# Designing a minibinder for HycB3

The target is subunit HycB3 of the hydrogen dependent carbon dioxide reductase from Thermoanaerobacter kivui.

Target sequence: MPNRFVIADPKRCLGCYTCIAACAFVHEEQGLQPFPRLYLTYTSEGIMPIQCRHCEDAPCAEVCPVEAIKKEGNAIIIDEKACIGCKTCLLACSFGAIDFSVQDSLEQSIFKDIKENLMQDQKTQQRIVAVKCDLCNFREEGPACVQFCPTKALKLVDGDEINKMVKNKRTVNVESLLSVYGTK

Starting binder: QNIYRYAKFLYKLLKKEGMPEGYSEVLVKFKEEREKKGGYSLEKLILDLAEKYPKYREKFEKEYEELKNQ

Computed backbone of the complex, before any changes:
């Protein structure tokens, strides 16, 4: 069964950070590290979030010295309790999709009040662990970033759906070229 | 910073109310017009949503006034 992942359409994305807020809050509610697992990035086509692609070869899992990263269902998942904070998976990820708790990233600084509230709770396990997108596999509704995107810029897909999109892109490019040359 | 407040507010609003039918496409159209004219903003998004959710209008207008004063 192919892994799934979230893709974004920069032509639809507003840059509103709602997906990032949704990600942080639903993970807090689940008792996981309450940090966003996707990051807004500027492209030539506009702004869009990026996040883990749940690679089938899983280079992050291959390099984990404590085997904290495994395939679960259609996703590559970090066992945050097993993670020792070594950052080897960060170096292995080609997408920059892994971050660590208590880093001074812009996204984490945006939600610093969540972190401060957790530190007042004596049950808080504030240690350096890897965080990445887990497709919100604890939620029946699916990924919160998809659910709460106001423009529906984010979609959950698999490899078969990506292959269809690539084939359609080839057709659209040919039709656009024919239109320029007037050879309809 | 103001983007954090809007993101948190929008998440909570959409969690409670959902997105009004068809409004995602209205927002995409506004973004397309911004690309031609350089005009769309989170302030406009907040105001558009306030028109669709009148029971939250006072809170939207408060957030908008605070954004203008940054």
């Amino acid at each position: 069964m192919p892994n799934r992942f979230v893709i974004a359409d920069p032509k639809r994305c507003l840059g509103c950070y709602t997906c990032i807020a949704a990600c942080a809050f639903v993970h807090e509610e689940q008792g996981l590290q309450p940090f966003p697992r996707l990051y807004l990035t500027y492209t030539s086509e506009g702004i869009m979030p990026i996040q883990c692609r749940h690679c089938e070869d899983a280079p992050c899992a291959e390099v984990c010295p404590v085997e904290a990263i495994k395939k679960e269902g259609n996703a590559i998942i970090i066992d945050e309790k097993a993670c020792i904070g070594c950052k080897t998976c960060l170096l292995a990820c080609s997408f920059g999709a892994i971050d660590f708790s208590v880093q001074d990233s812009l996204e984490q600084s945006i939600f610093k009040d969540i972190k401060e509230n957790l530190m007042q709770d004596q049950k808080t396990q504030q240690r350096i662990v890897a965080v990445k997108c887990d497709l919100c596999n604890f939620r029946e509704e699916g990924p919160a970033c998809v659910q709460f995107c106001p423009t529906k810029a984010l979609k959950l897909v698999d490899g078969d759906e990506i292959n269809k999109m690539v084939k359609n892109k080839r057709t659209v490019n040919v039709e656009s070229l024919l239109s320029v040359y007037g050879t309809k | 910073q103001n983007i954090y407040r809007y993101a948190k507010f929008l998440y909570k609003l959409l969690k409670k109310e959902g997105m009004p039918e068809g409004y995602s496409e209205v927002l995409v159209k506004f973004k397309e017009e911004r690309e031609k004219k350089g005009g769309y903003s989170l302030e406009k998004l907040i105001l558009d949503l306030a028109e669709k959710y009148p029971k939250y209008r006072e809170k939207f207008e408060k957030e908008y006034e605070e954004l203008k004063n940054q």

All structures and binding effects described here are computed predictions, and none has been measured in a laboratory.

## Round 1: V28A and Y40A

Would you expect V28A and Y40A to help the binder engage the target? No, they are predicted to hinder it greatly, and no reliable complex emerges.

In the starting binder, Val28 on helix 2 rests against target Arg12 and Thr151, while Tyr40, in a loop, covers target Leu14. Alanine probably leaves these surfaces exposed, though either change could be responsible. The starting binder remains the parent, the best design so far and the basis for the next round.

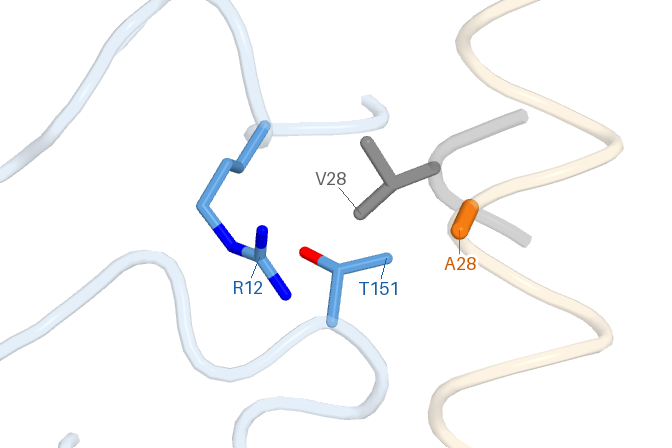
V28A near target Arg12 and Thr151, with the old side chain gray, the new one orange and target residues blue. These views use one predicted model apiece and draw its polar contacts as dashes; a bond that most other predictions lack is treated as absent in the text.

## Round 2: I3W and K8V

Is predicted binding lower or higher after I3W and K8V? Neither; it is essentially the same.

On the binder's helix 1, Trp3 lies against target Tyr17 as isoleucine did. Val8 keeps lysine's contact with target Phe25 and trades a salt bridge to Asp113 for contact with Ile110. Binder Tyr40 also gains a hydrogen bond to the backbone of target Leu14. Gains and losses may cancel, and the parent stays.

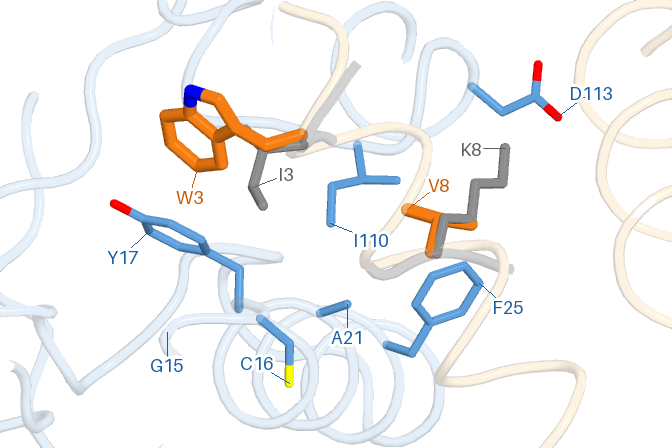
I3W and K8V with target Tyr17, Phe25, Ile110 and Asp113.

## Round 3: A7E and K12R

Would A7E and K12R leave the binder binding any differently from the parent? Yes, far more weakly in the prediction, which finds no dependable binding position.

In the parent's helix 1, Ala7 sits against target Tyr17 and Lys12 against target Phe25. Arginine resembles lysine, whereas glutamate brings bulk and charge to a close contact. That makes A7E the likelier cause, although the pair cannot prove it. Both are dropped.

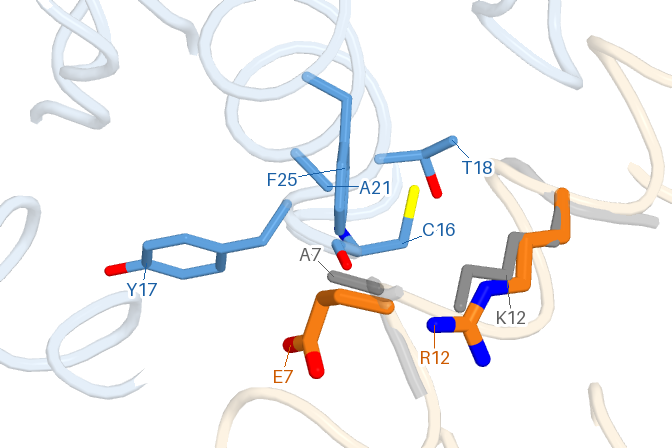
A7E and K12R near target Cys16, Tyr17, Ala21 and Phe25.

## Round 4: I3F

Should I3F alone help the binder engage the target? No, it is predicted to hinder engagement severely.

Binder Phe3 still meets target Tyr17, but binder Tyr4 loses target Phe111, and the salt bridge from binder Lys8 to target Asp113 breaks. The ring may nudge helix 1 away from these partners. Size alone is a poor explanation, since the larger tryptophan was tolerated alongside K8V. The parent is kept.

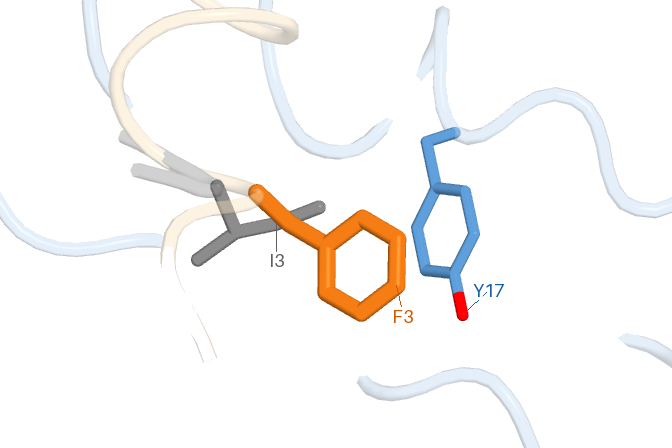
I3F beside target Tyr17.

## Round 5: Y11V and K31W

Is the modelled binding lower or higher after Y11V and K31W? Much lower, with no trustworthy complex.

The parent's Tyr11 reaches from helix 1 to target Ala22, Phe25 and Phe148. Its Lys31, on helix 2, hydrogen-bonds to the backbone of target Pro10 and lies along Cys13 and Leu14. Valine lacks tyrosine's reach, and tryptophan lacks lysine's flexible, charged tip. Either loss could matter, and neither change is retained.

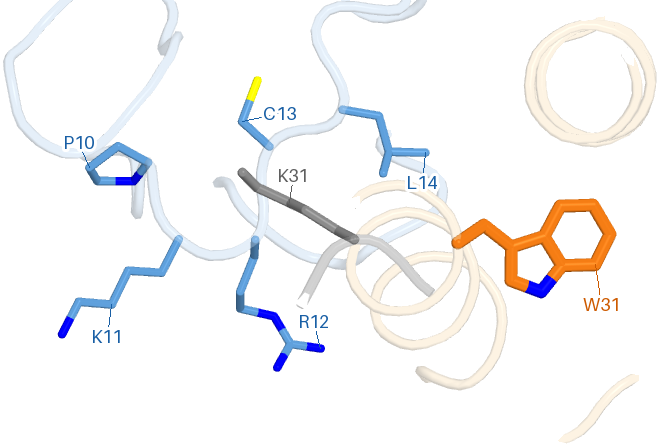
K31W near target Pro10, Cys13 and Leu14.

## Round 6: A7I and S24A

Would A7I and S24A make the binder bind any differently? Yes, it is expected to bind much more weakly.

The binder shifts on the target. Its Ile7 touches target Ile20 and Ala21 instead of Tyr17. On helix 2, Ala24 still touches target Pro150 but cannot make serine's hydrogen bond to that residue's backbone. Despite new contacts elsewhere, binder Tyr4 loses target Ile110 and Phe111, and binder Tyr11 loses target Ala22. Crowding at position 7 could drive the shift, though S24A may contribute. The parent stands.

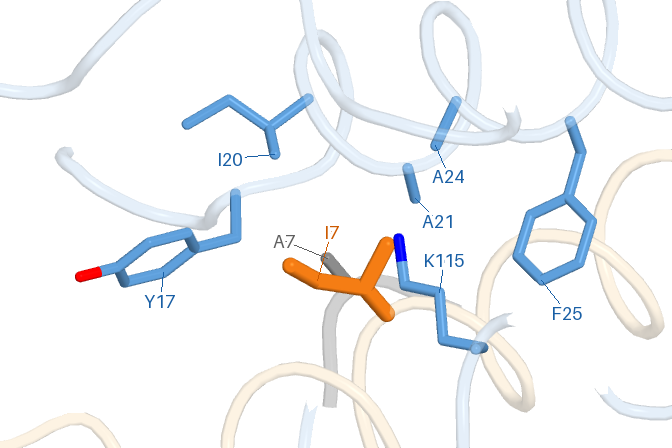
A7I with target Tyr17, Ile20 and Ala21.

## Round 7: Y11I

Would you expect Y11I to improve engagement? No, the prediction is far poorer and offers no convincing bound arrangement.

This change isolates binder position 11. Isoleucine is hydrophobic, but it is short and branches near the backbone, so it probably cannot span target Ala22, Phe25 and Phe148 as tyrosine's ring does. The same shortcoming could explain round 5. Tyr11 stays.

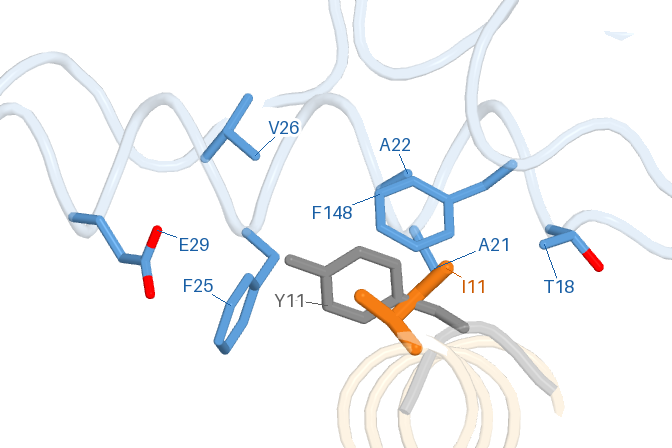
Y11I among target Ala22, Phe25 and Phe148.

## Round 8: K8H and K15M

Do K8H and K15M lower or raise predicted binding? They lower it sharply, leaving the binder's placement uncertain.

The parent's helix 1 forms salt bridges from Lys8 to target Asp113 and from Lys15 to target Glu29, and these lysines also touch target Phe25 and Phe148, respectively. Histidine is mostly uncharged and methionine is neutral. Round 2 tolerated losing the Asp113 bridge, which casts suspicion on K15M without isolating it. Both changes are discarded.

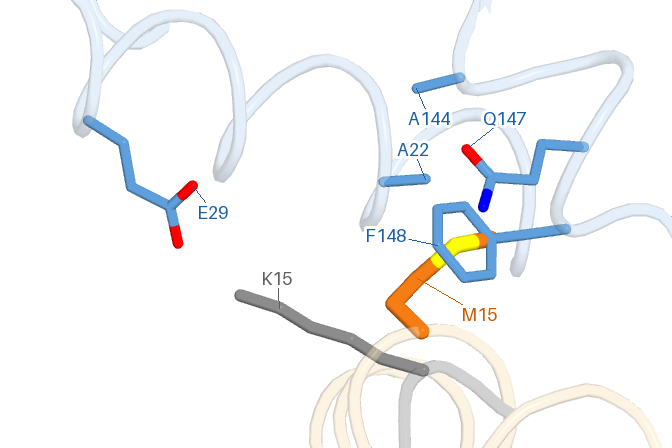
K15M near target Glu29 and Phe148.

## Round 9: I3F and A7G

Would I3F with A7G leave the binder binding differently from the parent? Yes, more strongly, according to the prediction.

Binder Phe3 keeps the contact with target Tyr17, while Gly7 only grazes target Cys16, Tyr17, Thr18 and Ala21. Binder Tyr4 moves from target Ile110 and Phe111 to Ile20 and Ala21. Binder Lys8 gains target Ala21 and gives up its bridge to Asp113.

Since I3F alone fared badly, A7G makes the difference when Phe3 is present. Removing a methyl group plausibly lets helix 1 settle closer to the target. This design becomes the parent.

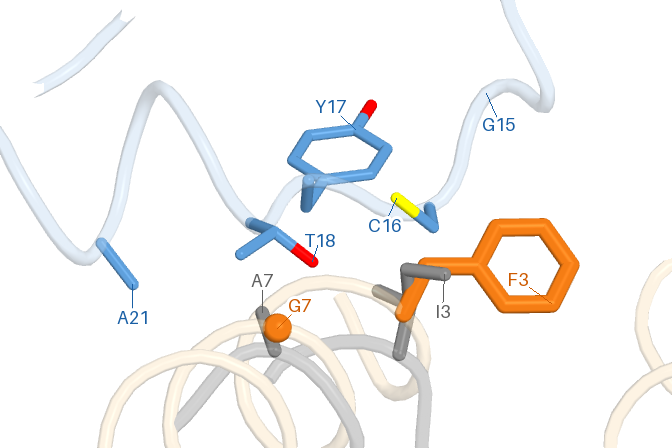
I3F and A7G with target Cys16, Tyr17, Thr18 and Ala21.

## Round 10: K15R and L67F

Should K15R and L67F help the binder engage the target? No, predicted engagement seems unaffected.

Like lysine, binder Arg15 pairs with target Glu29 and lies against Phe148, suggesting that either long, positive side chain serves. Binder position 67, on helix 4, has no consistent target contact as leucine or phenylalanine. Neither change is carried forward.

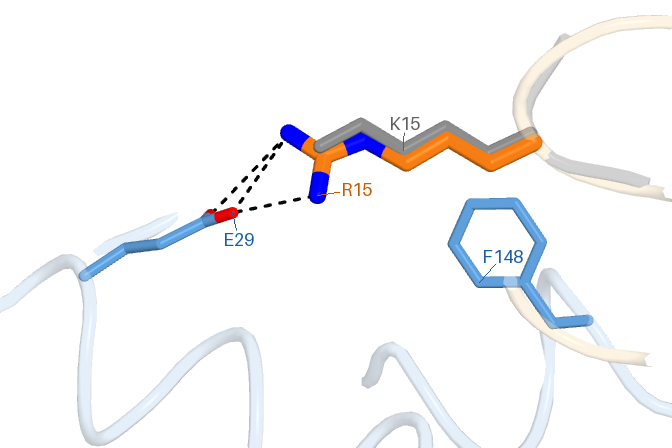
K15R with target Glu29 and Phe148.

## Round 11: F3L and Y11M

Is binding expected to be lower or higher after F3L and Y11M? Lower.

Binder Leu3 still touches target Tyr17, and Met11 reaches target Ala22, Phe25 and Phe148. However, binder Lys8 and Lys12 lose target Phe25, and binder Lys15 loses its bridge to target Glu29, while binder Tyr4 gains target Ala24. Flexible methionine may supply tyrosine's reach without seating the helix as well, but F3L could share the blame. The parent is unchanged.

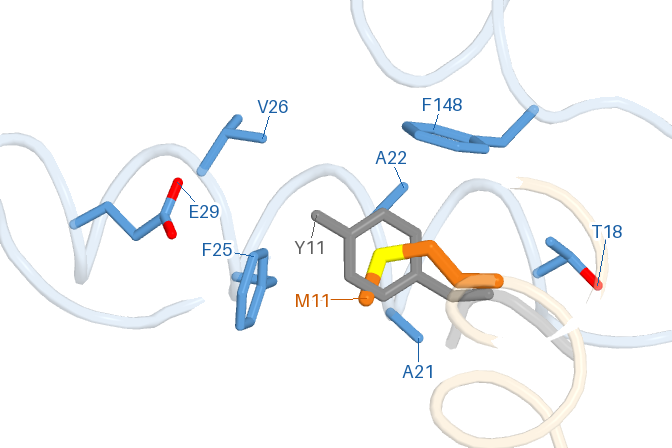
Y11M with target Ala22, Phe25, Glu29 and Phe148.

## Round 12: L14Q and L27W

Would L14Q and L27W alter how the binder binds? Yes, it is predicted to bind more strongly.

On the binder's helix 1, Leu14 rested against target Phe148 and Pro150; Gln14 instead hydrogen-bonds to the backbone of Phe148. On helix 2, Trp27 meets target Leu14, Pro150 and Thr151, as leucine did, but with a broader surface. Binder Tyr23 gains contact with target Pro150, while binder Met19 loses it and Ser24 loses its hydrogen bond there. Binder Leu45 loosens from target Leu14.

The new hydrogen bond and the larger ring may both help, and their effects cannot be separated. Both enter the new parent.

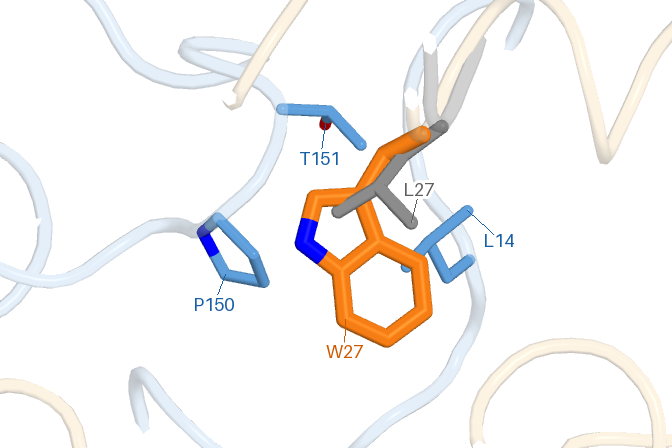
L27W against target Leu14, Pro150 and Thr151.

## Round 13: E25D

Would you expect E25D to aid engagement? No, the prediction is about the same.

On the binder's helix 2, aspartate keeps glutamate's salt bridge to target Arg12. This position appears to tolerate a shorter side chain when the negative charge remains. The parent keeps Glu25.

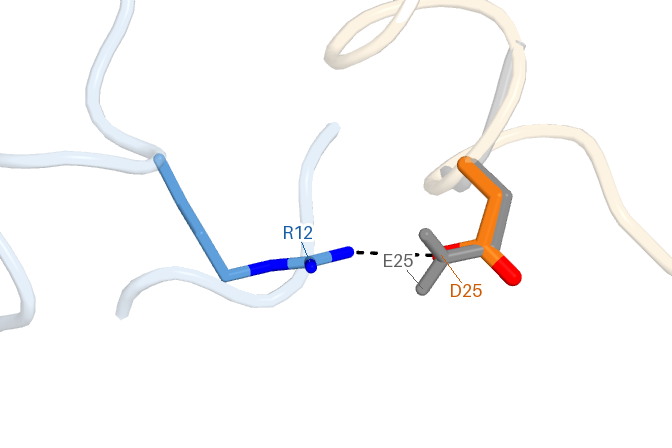
E25D beside target Arg12.

## Round 14: L45F

Is computed binding lower or higher after L45F? Far lower.

Binder Leu45, on helix 3, only brushes target Leu14, and phenylalanine makes no lasting target contact. Binder Glu25 and Val28 both lose target Arg12, and binder Tyr40 loses its hydrogen bond to the backbone of target Leu14, although binder Gln14 gains packing against target Phe148. The ring may disturb how the binder's own helices fit together. Leu45 is retained.

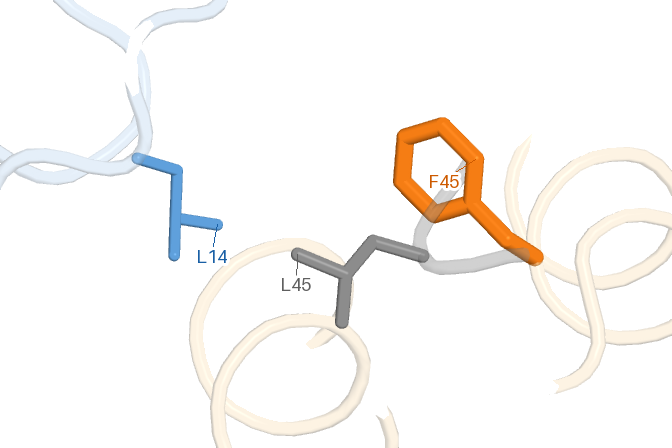
L45F near target Leu14.

## Round 15: Y6G

Would Y6G leave the binder binding any differently from the parent? Yes, more strongly in the model.

Position 6 of the binder's helix 1 only skims target Cys16, as either tyrosine or glycine, and binder Tyr4 and Lys8 lose contact with target Ala21. These contacts do not explain the gain. The design becomes the parent.

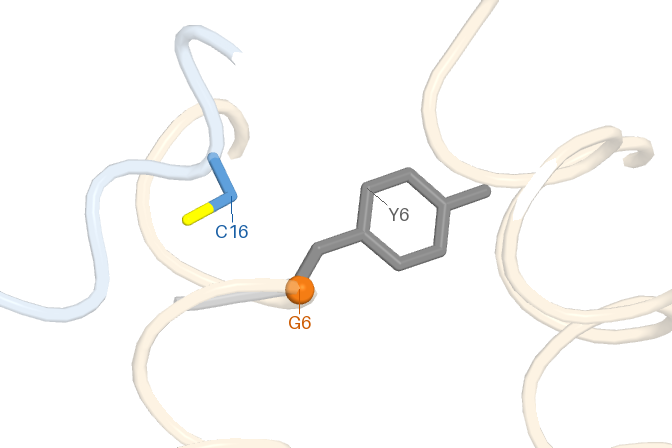
Y6G near target Cys16.

## Round 16: G7A and W27Y

Should G7A and W27Y help the binder engage the target? No, they are predicted to hinder it greatly, and no credible complex forms.

The parent's Gly7 makes a backbone-to-backbone hydrogen bond with target Cys16, a close approach that even a methyl group might obstruct. Tyrosine at binder position 27 could also cover target Leu14, Pro150 and Thr151 less well than tryptophan. The causes remain entangled, and the parent stays.

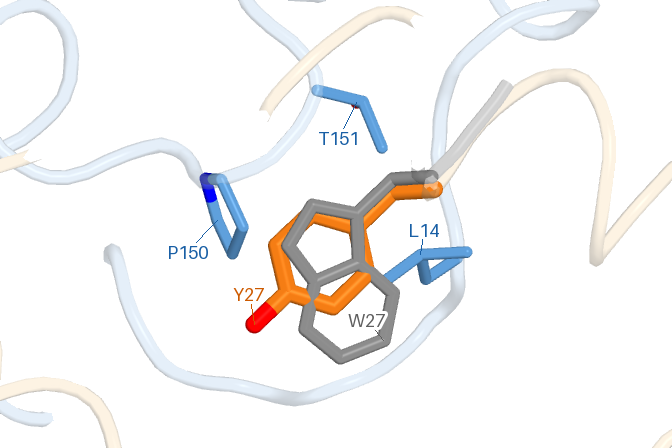
W27Y near target Leu14, Pro150 and Thr151.

## The best design

The design from round 15 is the best overall. It carries I3F, Y6G, A7G, L14Q and L27W, has a confidently modelled interface, and is predicted to bind far better than the starting binder.

Final binder: QNFYRGGKFLYKLQKKEGMPEGYSEVWVKFKEEREKKGGYSLEKLILDLAEKYPKYREKFEKEYEELKNQ

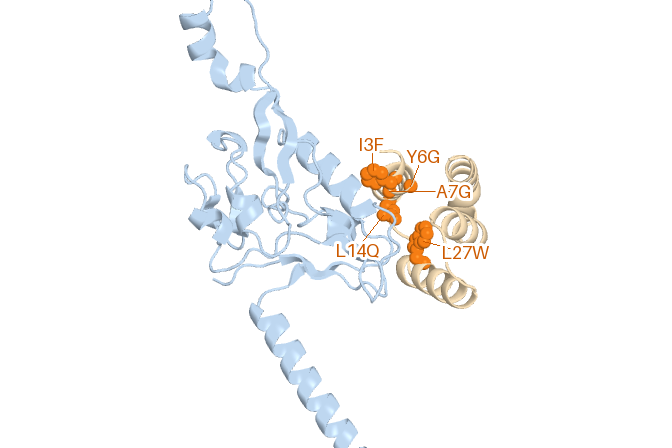
The whole final complex, with the target pale blue, the binder pale orange and side chains that differ from the start as orange spheres.

## What HycB3 wants from a binder

Along the binder's helix 1, the predictions favor glycine at position 7, close to target Cys16, and tyrosine at 11, spanning target Ala22, Phe25 and Phe148. Phe3 suits target Tyr17 when paired with Gly7. Gly6 is also favored, for unclear reasons. A long, positive side chain at binder position 15 complements target Glu29.

Gln14 and Trp27 are favored as a pair, the first bonding to the backbone of target Phe148 and the second covering target Leu14, Pro150 and Thr151. Either acidic residue at binder position 25 pairs with target Arg12. Binder Val28, Lys31 and Tyr40 hold the target loop from Pro10 to Leu14 and seem worth keeping, though they were only changed in combinations.

The predictions argue against bulk at binder position 7, short branched side chains at 11 and phenylalanine at 45. They also suggest judging a change together with its neighbors, since the same Phe3 fares poorly with Ala7 and well with Gly7.